# Designing a minibinder against a bacterial DUF1844 domain-containing protein

This site on a bacterial DUF1844 domain-containing protein mixes oily side chains with polar and charged ones across a largely helical surface. A binder has to cover the oily groups without stranding the polar ones away from water. All structures and binding outcomes here are predictions from a modeled interface, not measurements.

Target sequence: MDNKPEQKHSILFTQLVMYFHSAAIQQMGKMPNPVTGKIERELDQASMSIDMLDMLKSKCKGNLSGEEDNFLGHVVSELKLNYVDEVNRKDDESSEAPEEDKAESDTKEQPSDNGEETSSN

Starting 85-residue binder: NKEREIISELIRIIQKLYDDEVSNEEDIEEARKLFEELVEELLEVADDDKEIKVQISNYAFFFEYSYEQRMKKRKRLDKILKKRR

This is the structural model for those sequences.
Amino acid sequence: MDNKPEQKHSILFTQLVMYFHSAAIQQMGKMPNPVTGKIERELDQASMSIDMLDMLKSKCKGNLSGEEDNFLGHVVSELKLNYVDEVNRKDDESSEAPEEDKAESDTKEQPSDNGEETSSN
Amino acid sequence: NKEREIISELIRIIQKLYDDEVSNEEDIEEARKLFEELVEELLEVADDDKEIKVQISNYAFFFEYSYEQRMKKRKRLDKILKKRR
């Protein structure tokens, strides 16, 4: 009972699907990378993670349980929708640059006032 | 093989979030409670296994994101069905 390959493979299969899903989500910038702690957007890599899952579904056809097939299919479908949404959100339209890259070097030092108290008390 | 049994249950709960039958808030919240209980149980059984701790982190990451997405989708659908003025 313990070392049945079928049970072990089912767990590993689901873990593999979750791994690529999490990678795609992180690569779309929706969650921080748990190793670096930083949000990184790499949409080409997200697309490859999704393609990997789609390929897995094709190559494993006929060998997945109904639950495995349903899970993988839904994961792939939702990731594809999220990917399209991310591409449209950050496409080249350069909608309204948030201007956080303002020329404020923070060392502007505000020389506007050096103890010049306002006359209005 | 208690570890494997607990992991198998965690896998089932994770897959169940994507099941069409789990579509209301009560079922989603119950799945979250069960997930947390099983994680606690798994940590107790395999407290010195670093690979299992990494697996738990991956499960938790996936579950939290999927839970948020399920709850968000549920609220959006409920709004649409209600806002037919």

The binder meets the target through helices 1 and 3. Mutations always refer to the binder. Each design is built on the working design, the best so far, and is compared with it.

## 1. Y18R+Y65R+R70M

Scoring Y18R+Y65R+R70M suggests much poorer binding, with no reliable pose. In the starting binder, Y18 lies against target F71, H74 and V75, Y65 covers target H21, I25 and M31, and R70 pairs with target E78. Two rings become flexible cations and a salt bridge is removed, so any of the three could be responsible.

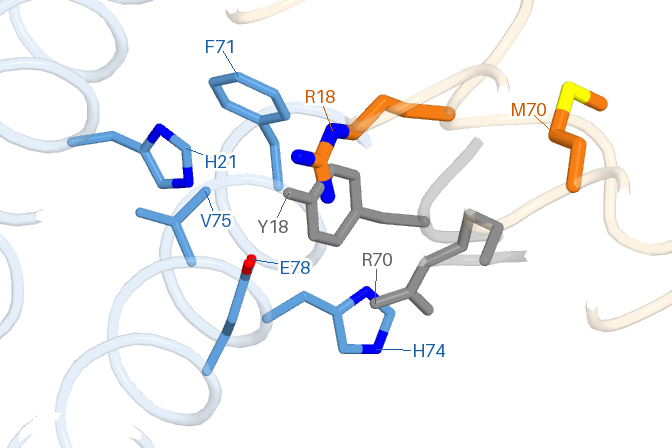
Y18R and R70M near target F71, H74, V75 and E78, with old side chains gray, new ones orange and target residues blue. Only one of the repeated predictions is pictured each time, with dashes for its possible hydrogen bonds; a bond that most other predictions lack is treated as absent in the text.

## 2. R4K+R70M

The predicted affinity conferred by R4K+R70M trails that of the working design. Binder R4 rests on target Q7 and I11, but the shorter lysine keeps neither contact, and methionine cannot form the salt bridge to target E78. The pose moves, and binder I7 leaves target I11.

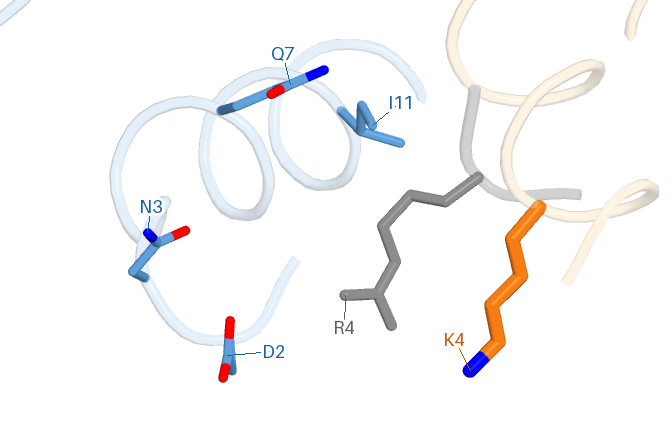
R4K near target Q7 and I11.

## 3. I11T+R70K

The I11T+R70K variant is predicted to bind about as tightly as the working design, which is retained. Threonine, branched like isoleucine, still meets target T14 and adds target I11, while binder Q55 gains a hydrogen bond to target Q15. K70 loses the bridge to target E78, so that bridge appears dispensable, or at least easily offset.

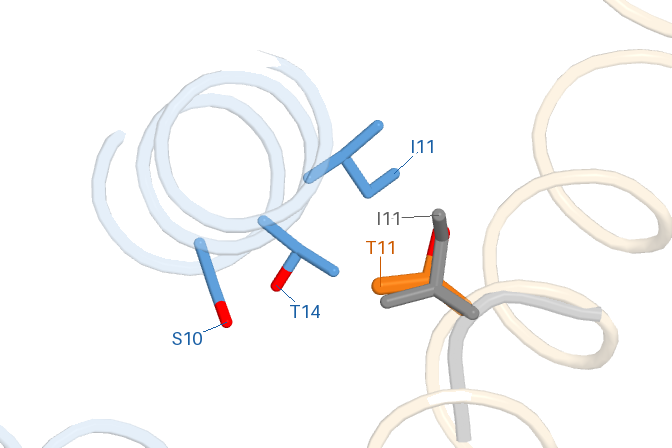
I11T near target S10, I11 and T14, with the old binder laid onto the new pose.

## 4. N1G+I11R+F61W

Scoring N1G+I11R+F61W points to far weaker binding, and the complex cannot be modeled with confidence. Binder N1 has little to lose. More plausibly, arginine brings unwelcome charge beside target T14, or tryptophan is too bulky for the place F61 holds against target S22, Q26 and M31.

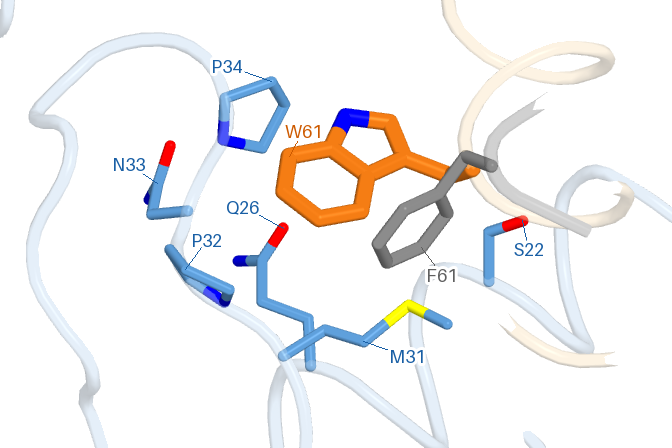
F61W near target S22, Q26, M31 and P34.

## 5. N1R+Q55T+F62D

The computed affinity of N1R+Q55T+F62D falls far below that of the working design, and no dependable pose emerges. Binder N1 and Q55 only graze the target, whereas F62 sits among target M18, H21 and F71. Aspartate is the likeliest culprit, since burying a carboxylate in a mostly nonpolar patch is costly.

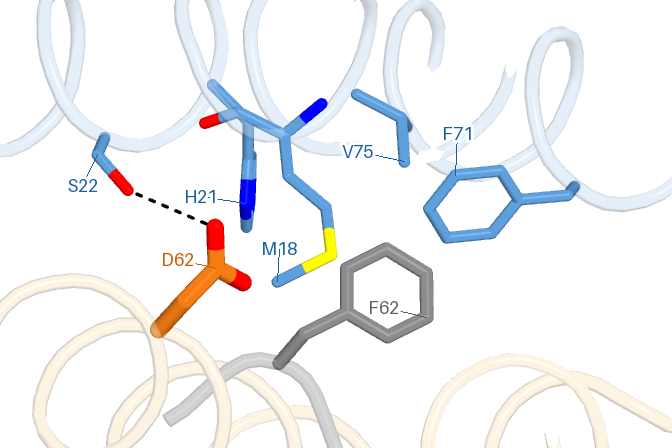
F62D near target M18, H21 and F71.

## 6. D19Y+K79R

The D19Y+K79R variant is predicted to bind more tightly and becomes the working design. Binder D19 merely brushes target N70, but tyrosine lies against target F71 and H74 and hydrogen-bonds to the F71 backbone. Position 79 makes no lasting contact either way, so the new ring probably supplies the gain.

Binder Y18 and Y65 also acquire hydrogen bonds to target E78. In exchange, binder I14 leaves target F71, and binder Q15 loses its bond to target T14.

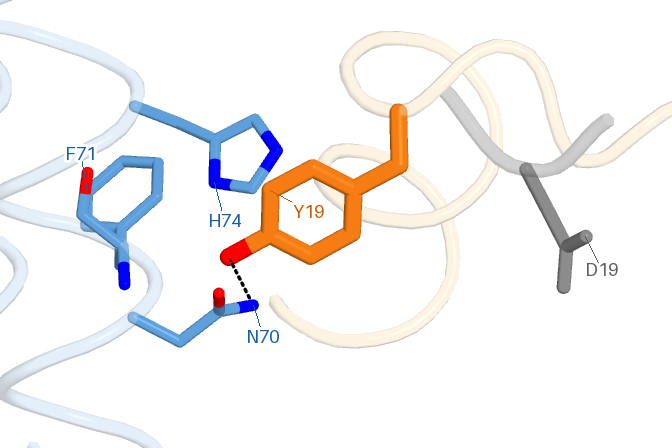
D19Y near target N70, F71 and H74, with the old binder laid onto the new pose.

## 7. R4Q+Y19E+F62Q

Scoring R4Q+Y19E+F62Q suggests much poorer binding. Binder Q4 falls away from the target, and E19 gives up the tyrosine's hold on target F71 and H74. Binder Q62 hydrogen-bonds to target H21, S22 and the M18 backbone but loses target F71. The new polar bonds do not appear to repay the combined loss of packing.

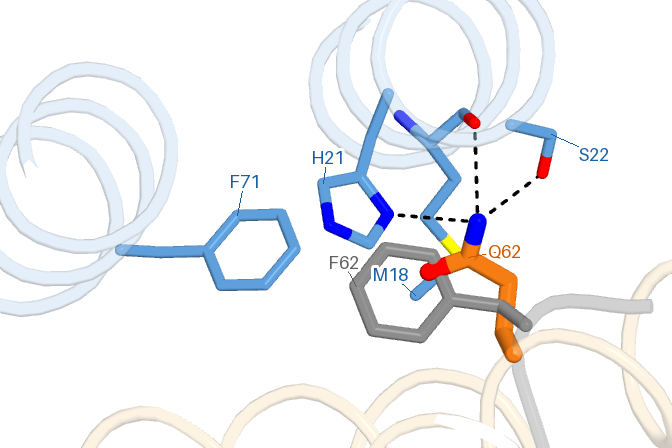
F62Q near target M18, H21, S22 and F71.

## 8. R4W+F61M+E64K

The predicted affinity of R4W+F61M+E64K is about level with that of the working design, so the mutations are not kept. Binder W4 still covers target K8 and I11, without placing a positive charge beside K8. Binder M61 keeps target S22, Q26 and P34 but releases M31, which binder K64 now contacts. A flexible nonpolar chain seems able to replace the ring in this combination.

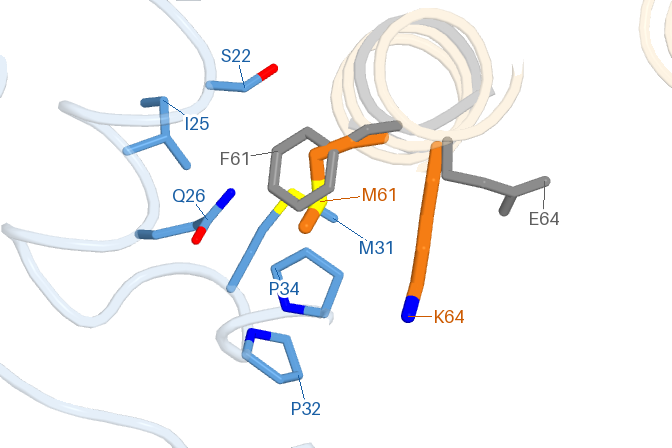
F61M and E64K near target S22, Q26, M31 and P34.

## 9. F61I+F62S+Y65A

The F61I+F62S+Y65A variant is predicted to bind far less tightly. Three rings on helix 3 give way to smaller side chains: I61 retains only target S22, S62 only target M18, and A65 only target I25. The pose shifts, probably because too little bulk remains to cover this face.

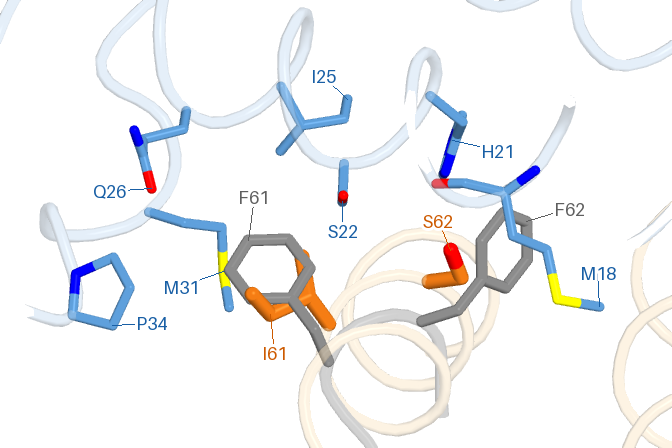
F61I and F62S near target M18, H21, S22, Q26 and M31.

## 10. I11F+Y65F

Scoring I11F+Y65F suggests poorer binding. Binder F65 keeps the tyrosine's packing but has no hydroxyl for target E78. Binder F11 leaves target I11 and reaches target M18, E67 and F71, while binder R4 and Q15 lose packing partners. Despite new hydrogen bonds elsewhere, the rearrangement along helix 1 or the missing hydroxyl may explain the decline.

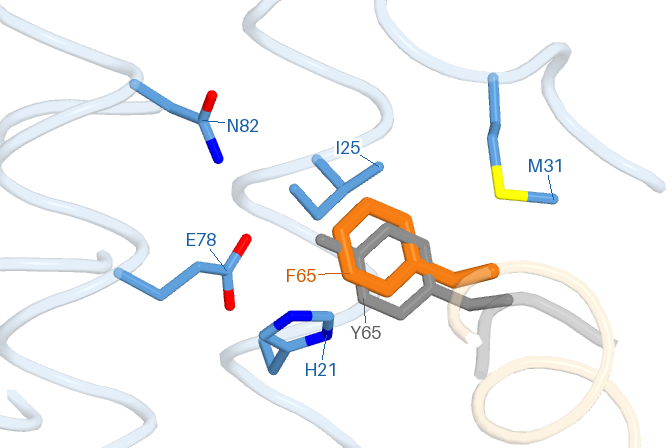
Y65F near target H21, I25, M31 and E78.

## 11. Y18M+N58E+F61L

The computed affinity of Y18M+N58E+F61L lies far below that of the working design, with no trustworthy pose. Methionine lacks the ring and hydroxyl that binder Y18 presents to target F71, H74, V75 and E78. Glutamate puts charge where binder N58 bonds to the backbone of target Q15, and leucine offers less surface than F61. These effects cannot be separated.

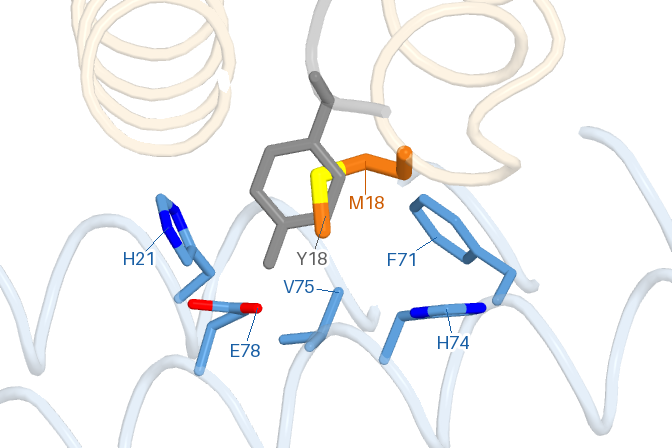
Y18M near target F71, H74, V75 and E78.

## 12. I11T+Y18L

The I11T+Y18L variant is expected to bind much less tightly. Binder T11 keeps the isoleucine's contacts and is tolerated in design 3, which points toward Y18L. Leucine holds target H74 and V75 but loses F71 and E78, and binder Y19 also slips off F71. Hydrophobicity alone seems insufficient at position 18.

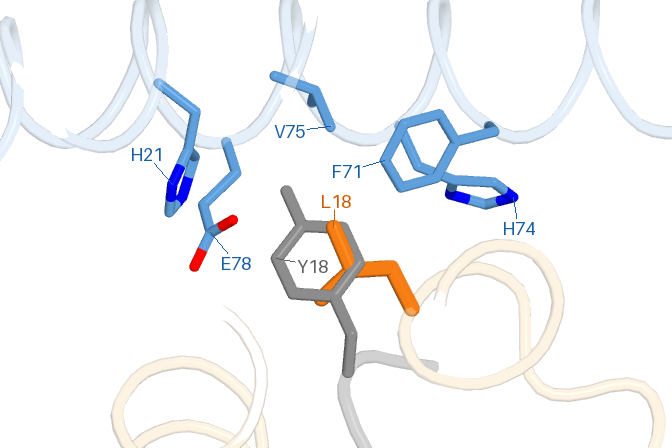
Y18L near target F71, H74, V75 and E78.

## 13. I11V+E64P

Scoring I11V+E64P indicates far poorer binding. Valine keeps target I11 and T14 and adds target Q15, while binder E64 has only a glancing contact to lose. These local changes do not explain the drop. Proline, which cannot donate a backbone hydrogen bond, may distort helix 3, consistent with the altered pose.

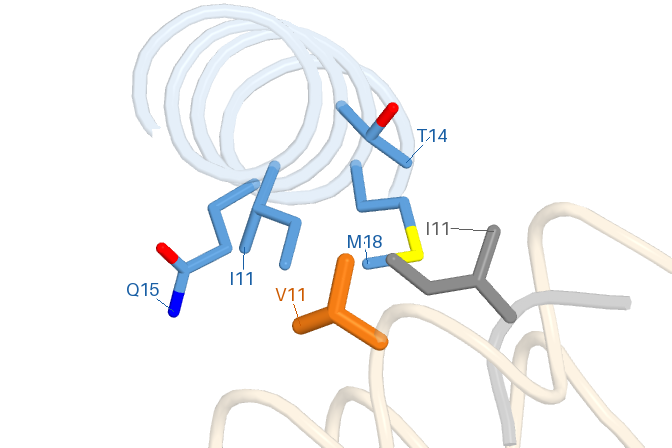
I11V near target I11, T14 and Q15.

## 14. R4K+Q55E

The predicted affinity of R4K+Q55E roughly equals that of the working design, which stays in place. Here binder K4 contacts target K8 and I11, while E55 loosens its contact with target Q15. Both positions seem forgiving, so lysine alone is unlikely to explain design 2.

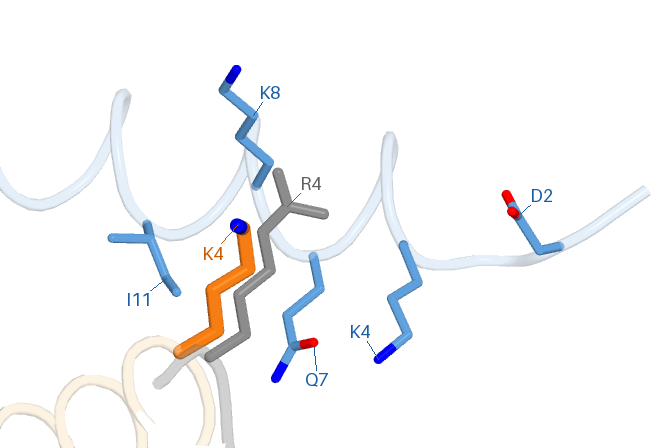
R4K near target Q7, K8 and I11.

## 15. I14F+V54I+F61Y

The I14F+V54I+F61Y variant is predicted to bind far less tightly, and its placement is uncertain. All three side chains grow. Phenylalanine may crowd target M18, where binder I14 rests, and the hydroxyl of Y61 may fit poorly near target M31 and P34. Binder V54 has no regular target partner, so any effect there may be indirect.

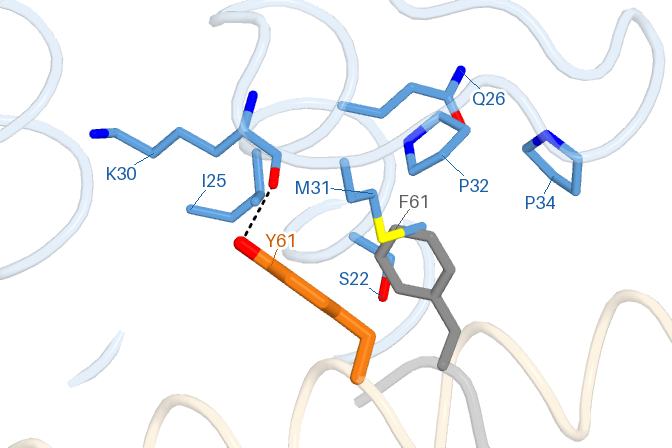
F61Y near target S22, Q26, M31 and P34.

## 16. Y19V+F62N

Scoring Y19V+F62N suggests much poorer binding. Binder V19 reaches only target H74, losing the packing and backbone bond at target F71. Binder N62 keeps target M18 and hydrogen-bonds to target H21, but it too leaves F71. As in design 7, a polar bond does not seem to compensate for two missing rings.

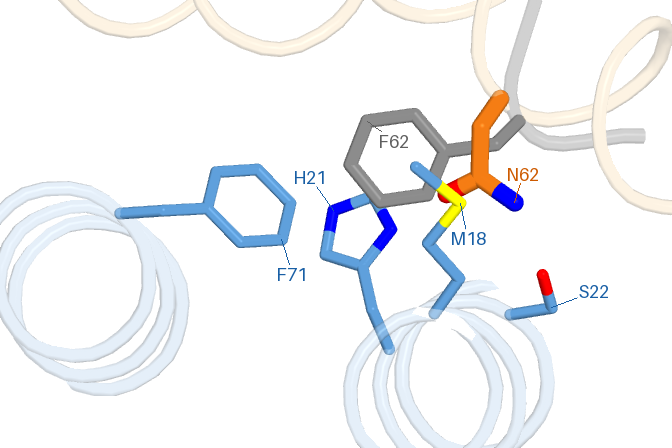
F62N near target M18, H21 and F71.

## 17. I11W+N58Y+Y65L

The modeled affinity of I11W+N58Y+Y65L trails the working design by a wide margin, with no credible pose. Large rings replace compact binder residues facing target T14 and Q15, which may cause crowding. Leucine also removes the ring and hydroxyl with which binder Y65 spans target H21, I25, M31 and E78.

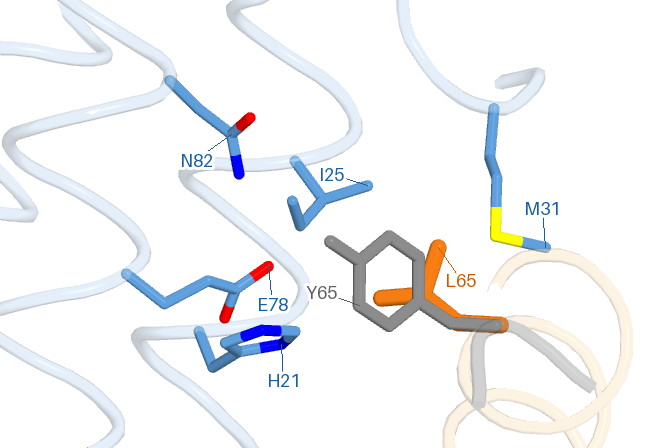
Y65L near target H21, I25, M31 and E78, with the variant laid onto the earlier design's pose.

## 18. R4L+S66N+E68R

The R4L+S66N+E68R variant is predicted to bind more tightly and becomes the working design. Binder L4 keeps target I11 and removes the like-charge pairing with target K8. Binder R68 reaches target M31, which E68 does not, while position 66 stays out of contact. Binder Y18 gains hydrogen bonds to the backbone of target H74 and V75, although binder Y65 loses its bond to target E78.

No single mutation can be credited. Design 8 also removes the charge at position 4 without a net gain, so that may not be the whole reason.

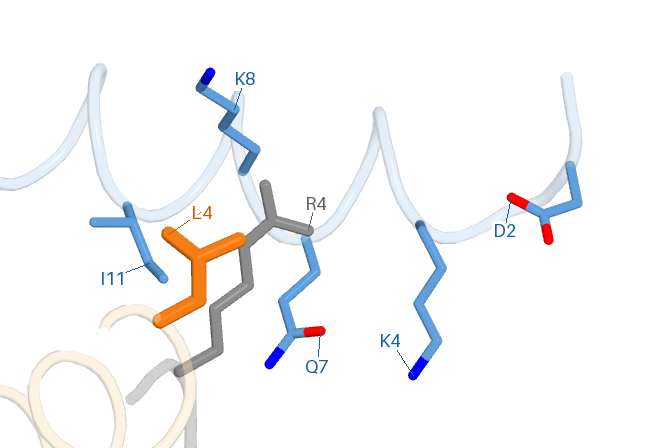
R4L near target Q7, K8 and I11.

## 19. K72R+K75R

Scoring K72R+K75R suggests essentially unchanged binding, and neither mutation is kept. Binder R72 loses the lysine's salt bridge to target E99, and position 75 has no persistent partner in either form. This loop salt bridge appears to contribute little.

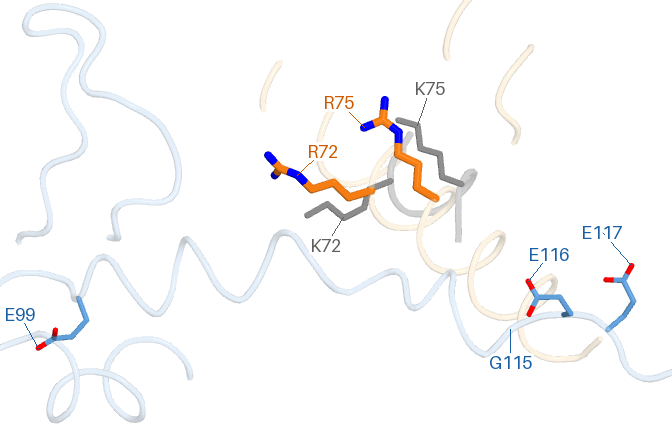
K72R and K75R near target E99 and E117.

## What this target wants from a binder

Design 18 is the best overall. It carries R4L+D19Y+S66N+E68R+K79R and is predicted to bind far better than the starting binder, with a confidently modeled interface.

Final sequence: NKELEIISELIRIIQKLYYDEVSNEEDIEEARKLFEELVEELLEVADDDKEIKVQISNYAFFFEYNYRQRMKKRKRLDRILKKRR

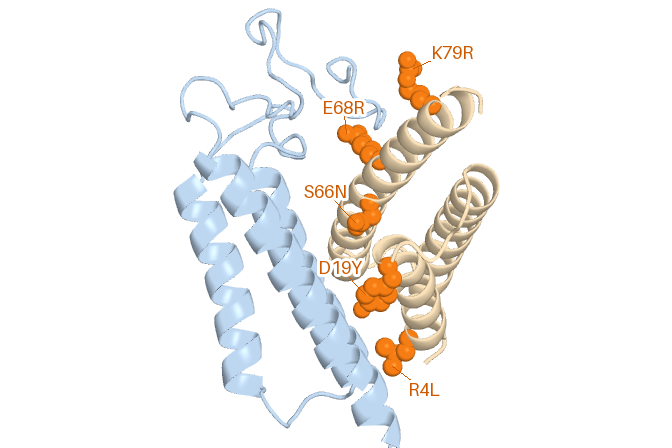
The final complex, with the target pale blue, the binder pale orange and side chains that differ from the start as orange spheres.

The predictions favor two aromatic clusters, although mutations always come in groups and individual roles are inferred. On helix 1, binder Y18 and Y19 cover target F71, H74 and V75 while hydrogen-bonding to the target backbone and, through Y18, to target E78. On helix 3, binder F62 fills the patch at target M18, H21 and F71, and binder Y65 covers target H21, I25 and M31. Binder position 61 suits phenylalanine, or possibly methionine, against target S22, Q26 and P34.

Compact side chains are favored at binder positions 11 and 14, near target T14 and M18. Around the edge, the best design places binder L4 on target I11 and binder R68 on target M31, while salt bridges from binder positions 70 and 72 appear optional. The predictions argue against smaller or charged replacements for the central rings, polar residues at binder position 62, extra bulk at binder positions 11 and 14, and proline within helix 3.